Shaping a minibinder against an archaeal dephospho-CoA kinase

The starting design is a 75-residue minibinder with three helices. It lays the first two against a largely helical surface of its target, a GTP-dependent dephospho-CoA kinase from Archaea. Every structure and every verdict on binding here comes from computation, not measurement.

Target sequence: MKDLKVTKELRPLLKKPFGKVFKGEGTEPAESIKENLKGEKVIVVGDVTLKNILAVGIKPSLAIIDLKTKREITQEPAFNEKTINAKNPSGMITEELWDKIHEGMEAPGSLIVVDGEEDLAVLPCILEADWDSIVLYGQPNEGIVMVRVTEEKKFDAGTIIKMIMDQDKWKPKTEEK

Starting design: QRRRLRRYRRALDRIEDFFDRDDPESLPDKRFRRILRKLLTRILERLEDADDDDEGIKRLKKRATKLLDRLDSLR

The two are predicted to dock like this:
């Protein structure tokens, strides 16, 4: 199974944050995150999160945004040395997006522009990132989630991906006792 | 220390589940082989850095090595 589609039954697994949520208004979450960084690689998913971390001087090695945001950029991000395009329809993690994330991990300063929806990229980002990298993504209306890529986080993300891959073989049943 | 070993044990259990299925399509594809190799290599590095001749550590190292060998044998 090359492209992954997240079904309605599995969507709730994606609402729980994978890491610590930094709350606050404006740049407050990004400022707090900056205080917690010790020179790690930073991967960011989402345009609002990218804008906020750039405003406080955090330079990502990889950023993933959607195509609408690319159209609106009139101020070039200082970190961006390479632009990569990928298609990812809503509710999916395509093989193309996943492969481009792997490519971007190998080319610091990459910006992936997604035609479609980029929020599910967090899972392949966690799985593909180097050890102890920081993955940042937005919690809607609340703040920024910070994920340190540890064995546990790759394991958690991999478990979710395996469930998505296996969903055609899995039938929901009532709880058994 | 104990929590880390418990996490490694759980990780190895789930990776072994990939290989113990009778369905060829449930075997890891190219993307997951890359991810699993990276994870297993890291676990082995952590276990080799341990300053302990603990039997639990020895067993985890053996399991991780066996899984790497199985991963290399995939078509």
């Amino acid at each position: 199974m090359k492209d992954l589609k997240v079904t309605k039954e599995l969507r709730p697994l994606l609402k729980k944050p994978f890491g610590k949520v930094f709350k606050g208004e404006g740049t407050e979450p990004a400022e707090s995150i900056k205080e917690n960084l010790k020179g790690e690689k930073v991967i960011v998913v989402g345009d609002v999160t990218l804008k906020n971390i750039l405003a406080v001087g955090i330079k990502p090695s990889l950023a993933i945004i959607d195509l609408k945001t690319k159209r609106e950029i009139t101020q070039e991000p200082a970190f961006n040395e390479k632009t990569i395009n990928a298609k990812n329809p809503s509710g999916m993690i395509t093989e193309e997006l996943w492969d481009k994330i792997h490519e971007g991990m190998e080319a610091p300063g990459s910006l992936i522009v997604v035609d479609g929806e980029e929020d599910l990229a967090v899972l392949p980002c966690i799985l593909e990132a180097d050890w102890d990298s920081i993955v940042l993504y937005g919690q809607p209306n609340e703040g920024i989630v910070m994920v340190r890529v540890t064995e546990e986080k790759k394991f958690d993300a991999g478990t979710i991906i395996k469930m998505i891959m296996d969903q055609d073989k899995w039938k929901p049943k009532t709880e058994e006792k | 220390q104990r929590r880390r070993l418990r996490r490694y044990r759980r990780a190895l259990d789930r990776i072994e589940d990939f290989f113990d299925r009778d369905d060829p399509e449930s075997l890891p594809d190219k993307r997951f082989r890359r991810i699993l190799r990276k994870l297993l290599t890291r676990i082995l590095e952590r276990l080799e850095d341990a300053d302990d001749d603990d039997e639990g550590i020895k067993r985890l190292k053996k399991r991780a090595t066996k899984l790497l060998d199985r991963l290399d044998s995939l078509r």

On the binder's first helix, Arg7 pairs with the target's Glu152, Tyr8 hydrogen-bonds to Glu151, and Ala11 and Arg14 rest on Phe155. On the second, Phe32 and Ile35 cover a nonpolar patch formed by the target's Trp98, Leu127, Ile161 and Met165, while Arg42 forms salt bridges with Asp132 and Glu151. Each step mutates the parent, meaning the best design so far. Mutated positions always belong to the binder.

1. Leucine in place of Ala11 is predicted to improve binding greatly. Alanine touches only the target's Phe155, whereas leucine also reaches Glu151 and Glu152. The pose shifts, bringing the binder's Leu36 onto Phe155 and its Arg14 into a salt bridge with Asp156, though a few other contacts go. The larger nonpolar side chain probably fills space beside the aromatic ring that a methyl group leaves empty. This design becomes the parent.

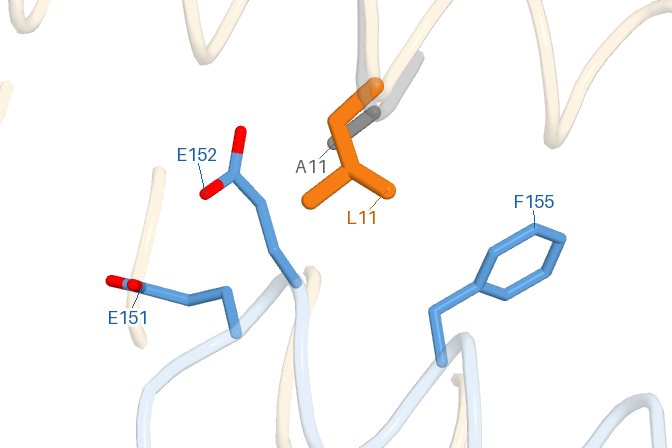
Leucine in place of Ala11 near Glu151, Glu152 and Phe155, with the old binder laid onto the new pose (old side chain gray, new one orange, target residues blue). In every panel, a dashed line is a polar contact in that particular model; some don't hold up in repeat predictions, and the text doesn't count them.

2. With lysine in place of Arg14, glutamine in place of Lys38 and isoleucine in place of Leu39, the design comes out ahead in the prediction. Lys14 stays on the target's Phe155 but gives up the bridge to Asp156. Gln38, like the lysine before it, only grazes the target. Ile39 keeps Glu151 and Phe155 and trades Trp131 for Lys154. The binder's Arg42 also loses its bridge to Glu151. Better packing, or less positive charge near the target's Lys154, may outweigh the lost bridges, but the mutations cannot be credited separately. All three carry forward.

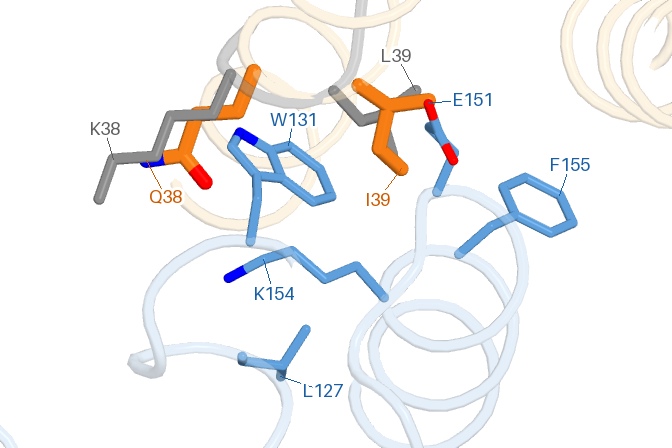
Isoleucine in place of Leu39 and glutamine in place of Lys38, with the target's Leu127, Trp131, Glu151, Lys154 and Phe155.

3. Lysine in place of Arg7, together with isoleucine in place of Asp29, is expected to give a weaker binder. Arg7 packs and pairs with the target's Glu152, while Lys7 finds no lasting partner. Ile29 merely brushes Met165, against which the aspartate rests. Either loss could be responsible, and new salt bridges from the binder's Lys14 and Asp22 apparently do not compensate. The parent stays.

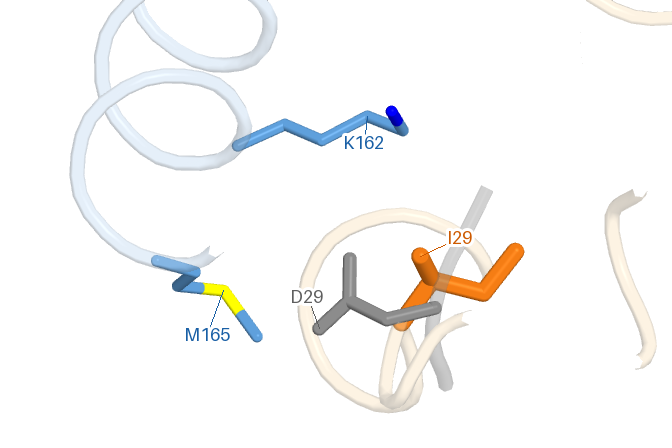
Isoleucine in place of Asp29, beside the target's Lys162 and Met165.

4. Asparagine in place of Asp29 and phenylalanine in place of Arg31 are together predicted to be helpful. Position 29 exchanges its contact with the target's Met165 for a hydrogen bond to Lys162. Phe31 gives up the arginine's salt bridge with Glu128, keeps Met1 and Trp98, and adds Ile161 and Met165. An aromatic ring plausibly suits this greasy patch better than a charged group, though the asparagine may share the credit. The new parent has both.

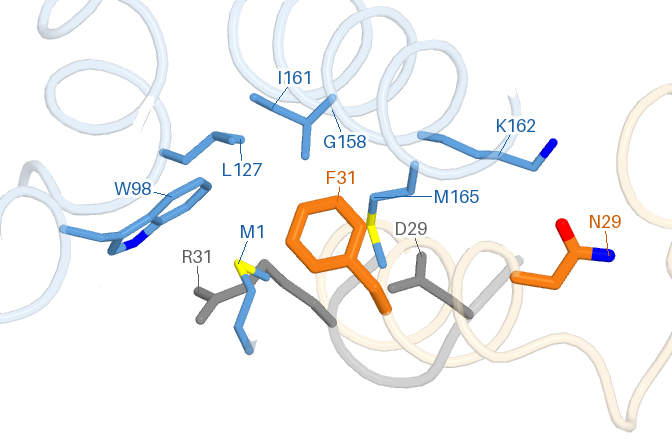
Phenylalanine in place of Arg31 and asparagine in place of Asp29, among target residues including Met1, Trp98, Ile161, Lys162 and Met165.

5. Putting lysine in place of Ile15, isoleucine in place of Phe18 and threonine in place of Phe32 leaves the design far behind in the prediction. Phe32 lies across the target's Phe155, Gly158, Thr159 and Lys162, and the small threonine retains only Lys162. Ile18 loses the phenylalanine's contact with Lys162. Lys15 still touches Phe155 but brings a charge to a nonpolar contact. Thinner hydrophobic packing is the likely cause, although its share at each position is unknown. None is kept.

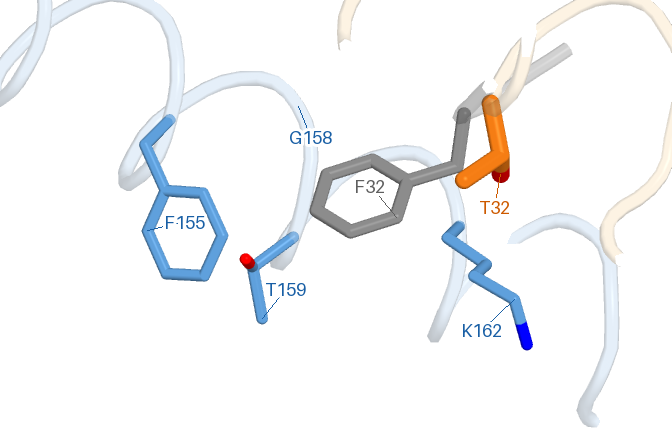
Threonine in place of Phe32, with the target's Phe155, Gly158, Thr159 and Lys162.

6. Glycine in place of Pro24 and isoleucine in place of Arg63 leave predicted binding about the same. These positions, in a loop and on the third helix, have no stable hold on the target before or after. The binder's Ile43 picks up a contact with Glu151 to no evident benefit, and the parent is retained.

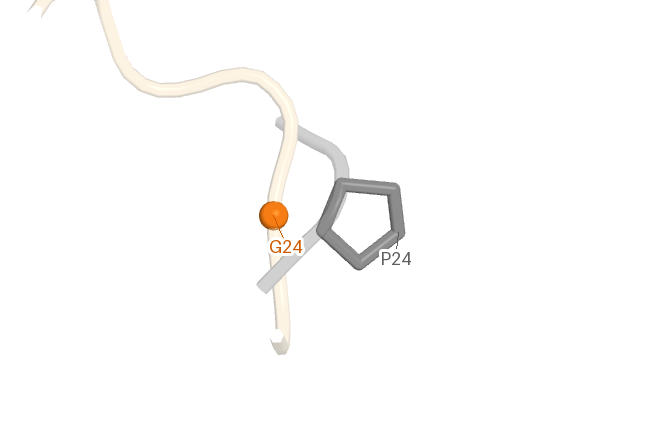
Glycine in place of Pro24, with no target residue close enough to draw.

7. Arginine in place of Glu25 is predicted to be harmless, but no help. Unlike the glutamate, it reaches from its loop to the target's Trp170, and the binder's Asn29 gains a hydrogen bond to Asp166. Such contacts at the edge of the site may be too exposed to add much. The mutation is not adopted.

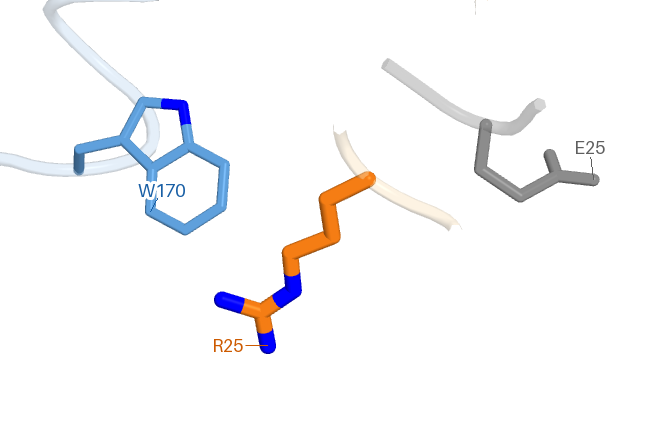
Arginine in place of Glu25 near the target's Trp170, with the old binder laid onto the new pose.

8. A design with isoleucine in place of Arg4, glutamate in place of Phe18 and threonine in place of Ala64 comes out level in the prediction. Positions 4 and 64 stay clear of the target. Glu18 replaces the ring's packing on Lys162 with a salt bridge and also touches Phe155, which looks like an even trade. Elsewhere, the binder's Arg7 gains a bridge to Glu151 and its Ile35 leaves Lys154. The parent stands.

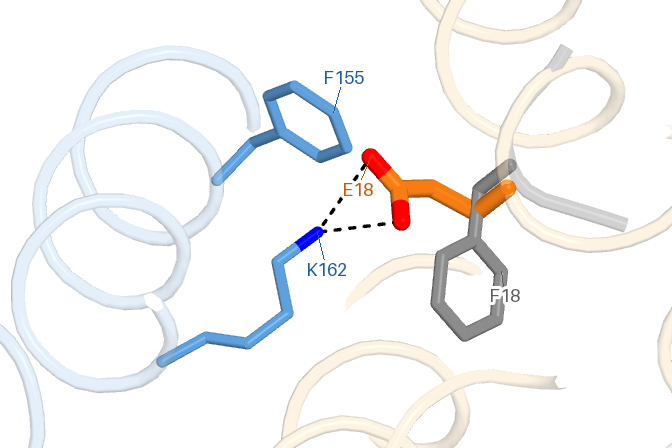
Glutamate in place of Phe18, with the target's Phe155 and Lys162.

9. Tryptophan in place of both Lys14 and Phe31 is predicted to impair binding severely. Trp14 adds the target's Gly158 to its contact with Phe155. Trp31 keeps Met1 and Trp98 but leaves Ile161 and Met165, touching Glu95 and hydrogen-bonding to Asp99 instead. The pose shifts, the binder's Ile15 and Phe32 come off Phe155, and Leu11 comes off Glu151. One or both bulky rings seem to push the helices out of their seat. Both mutations are dropped.

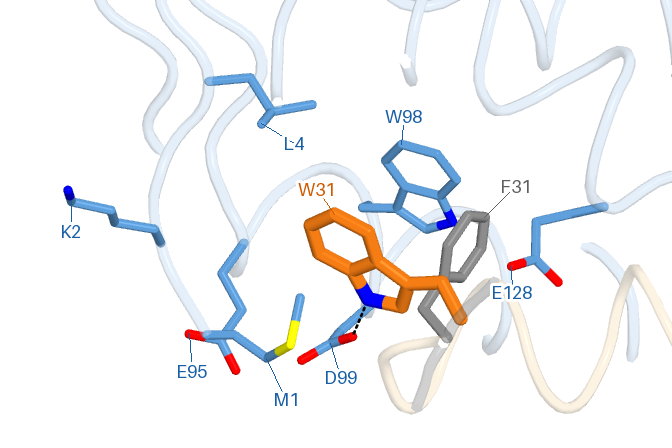
Tryptophan in place of Phe31 near target residues including Met1, Glu95, Trp98 and Asp99, with the old binder laid onto the new pose.

10. Alanine in place of Glu55 makes no real difference to the prediction. Neither side chain engages the target from this spot on the third helix, and the parent keeps its glutamate.

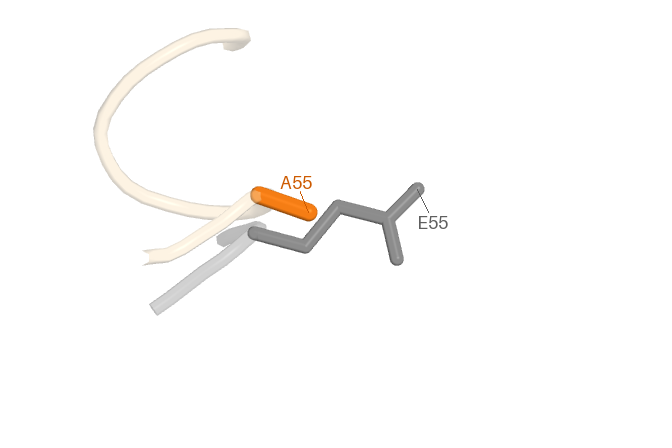
Alanine in place of Glu55, with no target residue near enough to show.

11. Glutamate in place of Tyr8, methionine in place of Phe32 and tyrosine in place of Ile35 are expected to make a much weaker binder. Glu8 loses the tyrosine's hydrogen bond and packing with the target's Glu151, whose like charge may repel it. Met32 slides off Phe155, Gly158 and Thr159 toward Ile161 and Met165. Tyr35 keeps Leu127 and Lys154 and reaches Gly158, possibly crowding its neighbors. In the shifted pose, the binder's Phe31 loses Ile161 and Met165, and Leu36 loses Phe155. New salt bridges from the binder's Lys30 do not rescue the design, which is set aside.

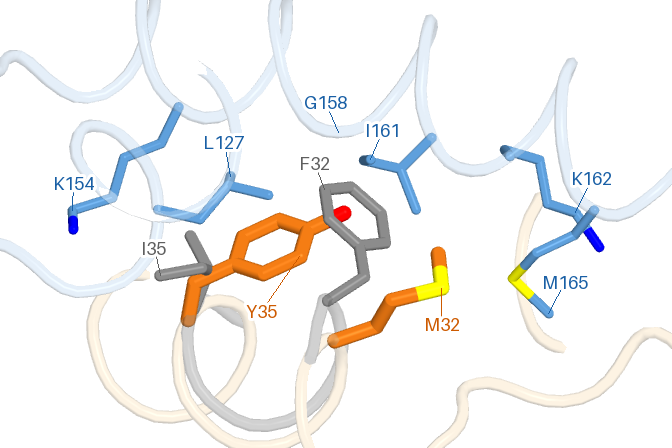
Methionine in place of Phe32 and tyrosine in place of Ile35 near the target's Leu127, Lys154, Gly158, Ile161, Lys162 and Met165, with the old binder laid onto the new pose.

12. With glutamine in place of Glu48, predicted binding is essentially unchanged. This second-helix position has no regular partner on the target, charged or not. The parent remains.

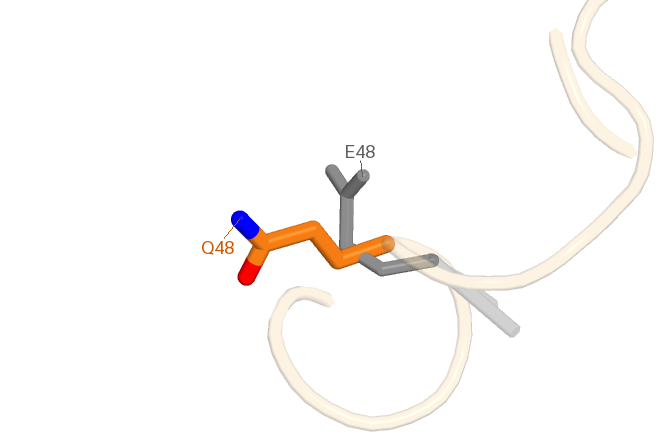
Glutamine in place of Glu48, with no target residue within drawing range.

13. Aspartate in place of Arg46 is predicted to be neither helpful nor harmful. The arginine only skims the target's Asp132 and Glu151, and the aspartate loses even that. Meanwhile the binder's Arg42 regains its bridge to Glu151, which may help the design tolerate the reversed charge. The mutation is not carried forward.

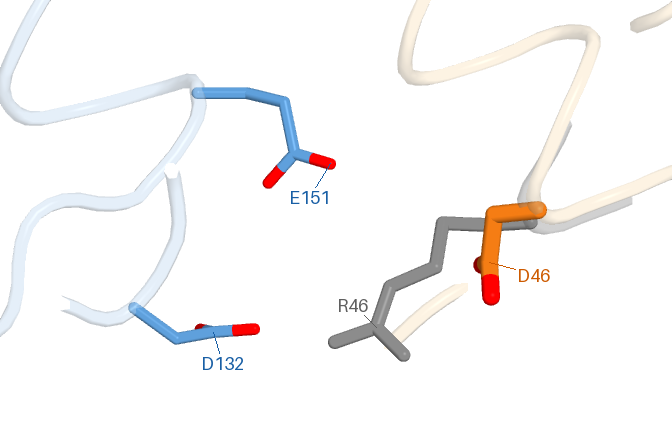
Aspartate in place of Arg46, with the target's Asp132 and Glu151.

14. Tryptophan in place of Tyr8, leucine in place of Arg42 and glutamine in place of Arg46 put the design behind in the prediction. Trp8 preserves the hydrogen bond and packing with the target's Glu151, and Gln46 loses only the faint contacts that seemed dispensable in step 13. Leu42 still lies against Trp131 and Glu151 but cannot pair with Asp132. That lost salt bridge is the leading suspect, though it is not tested alone. The parent is kept.

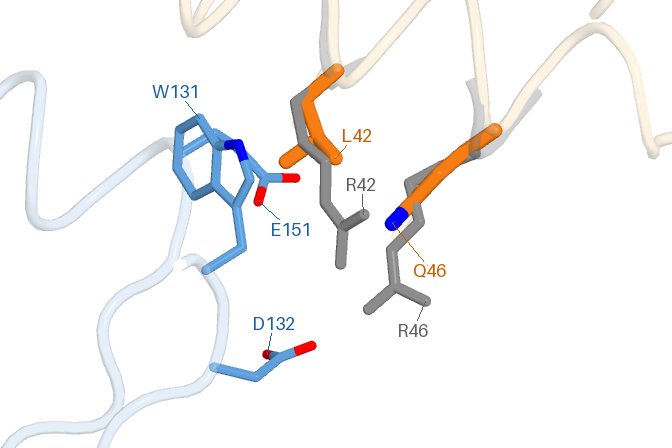
Leucine in place of Arg42 and glutamine in place of Arg46, with the target's Trp131, Asp132 and Glu151.

15. Glutamate in place of Phe18, this time with arginine in place of Thr65, is expected to bind about as well as the parent. As in step 8, Glu18 pairs with the target's Lys162 and touches Phe155, while the binder's Ile35 leaves Lys154. Position 65 stays out of the interface. The repeat suggests that a ring and an acid serve about equally at position 18. Neither mutation is taken up.

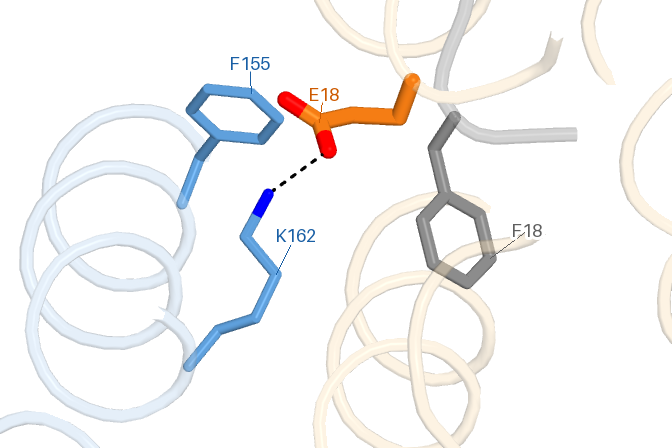
Glutamate in place of Phe18, next to the target's Phe155 and Lys162.

16. The prediction hardly moves with arginine in place of Lys66. The swap keeps the charge at a third-helix position that does not engage the target, and the parent is unchanged.

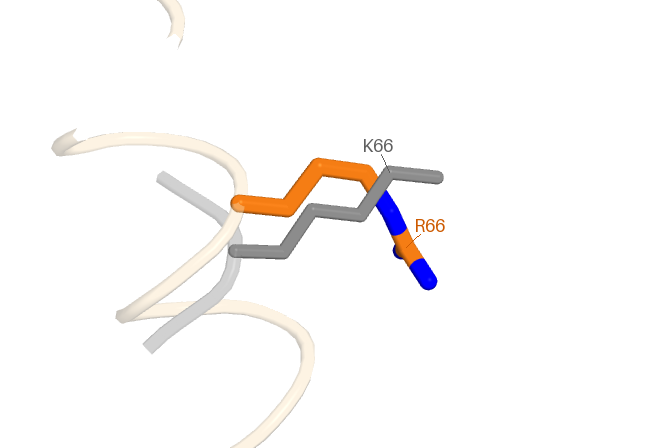
Arginine in place of Lys66, with no target residue close by.

The best design overall is the one from step 4, carrying Leu11, Lys14, Asn29, Phe31, Gln38 and Ile39. It comes out far ahead of the start in the prediction, and its interface is modelled with confidence.

Final design: QRRRLRRYRRLLDKIEDFFDRDDPESLPNKFFRRILRQILTRILERLEDADDDDEGIKRLKKRATKLLDRLDSLR

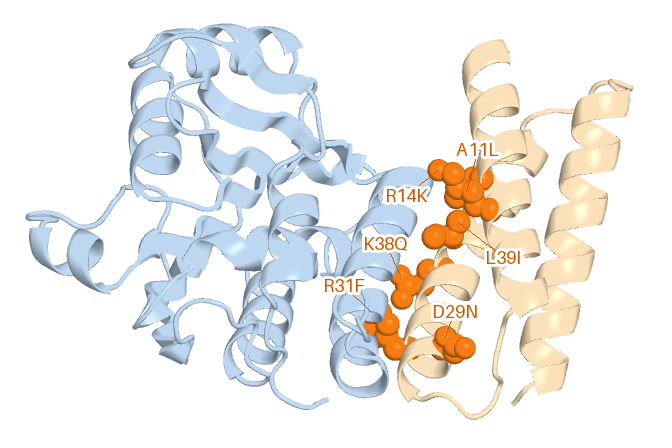
The whole final complex, with the target pale blue, the binder pale orange and the side chains that differ from the start as orange spheres.

The predictions favor a binder that surrounds the target's Phe155 with well-fitted nonpolar side chains: Leu11, Ile15, Phe32, Leu36 and Ile39. Leucine at position 11 has the clearest support, since it is the one gain made by a lone mutation. Beside this core, the favored design sets Phe31 on the target's Trp98, Ile161 and Met165, and Ile35 on Leu127 and Lys154.

Around the rim, the predictions favor polar partners: Arg7 for the target's Glu152, a hydrogen-bonding aromatic at position 8 for Glu151, Arg42 for Asp132, and Asn29 for Lys162, which also accepts phenylalanine or glutamate at position 18.

They disfavor designs that replace Phe32, put tryptophan at positions 14 and 31, or give up Arg7 or Arg42, although each of these changes is seen only alongside others. Extra salt bridges do not make up for disturbed core packing, and the mutations tried in the loop and third helix bring no predicted gain.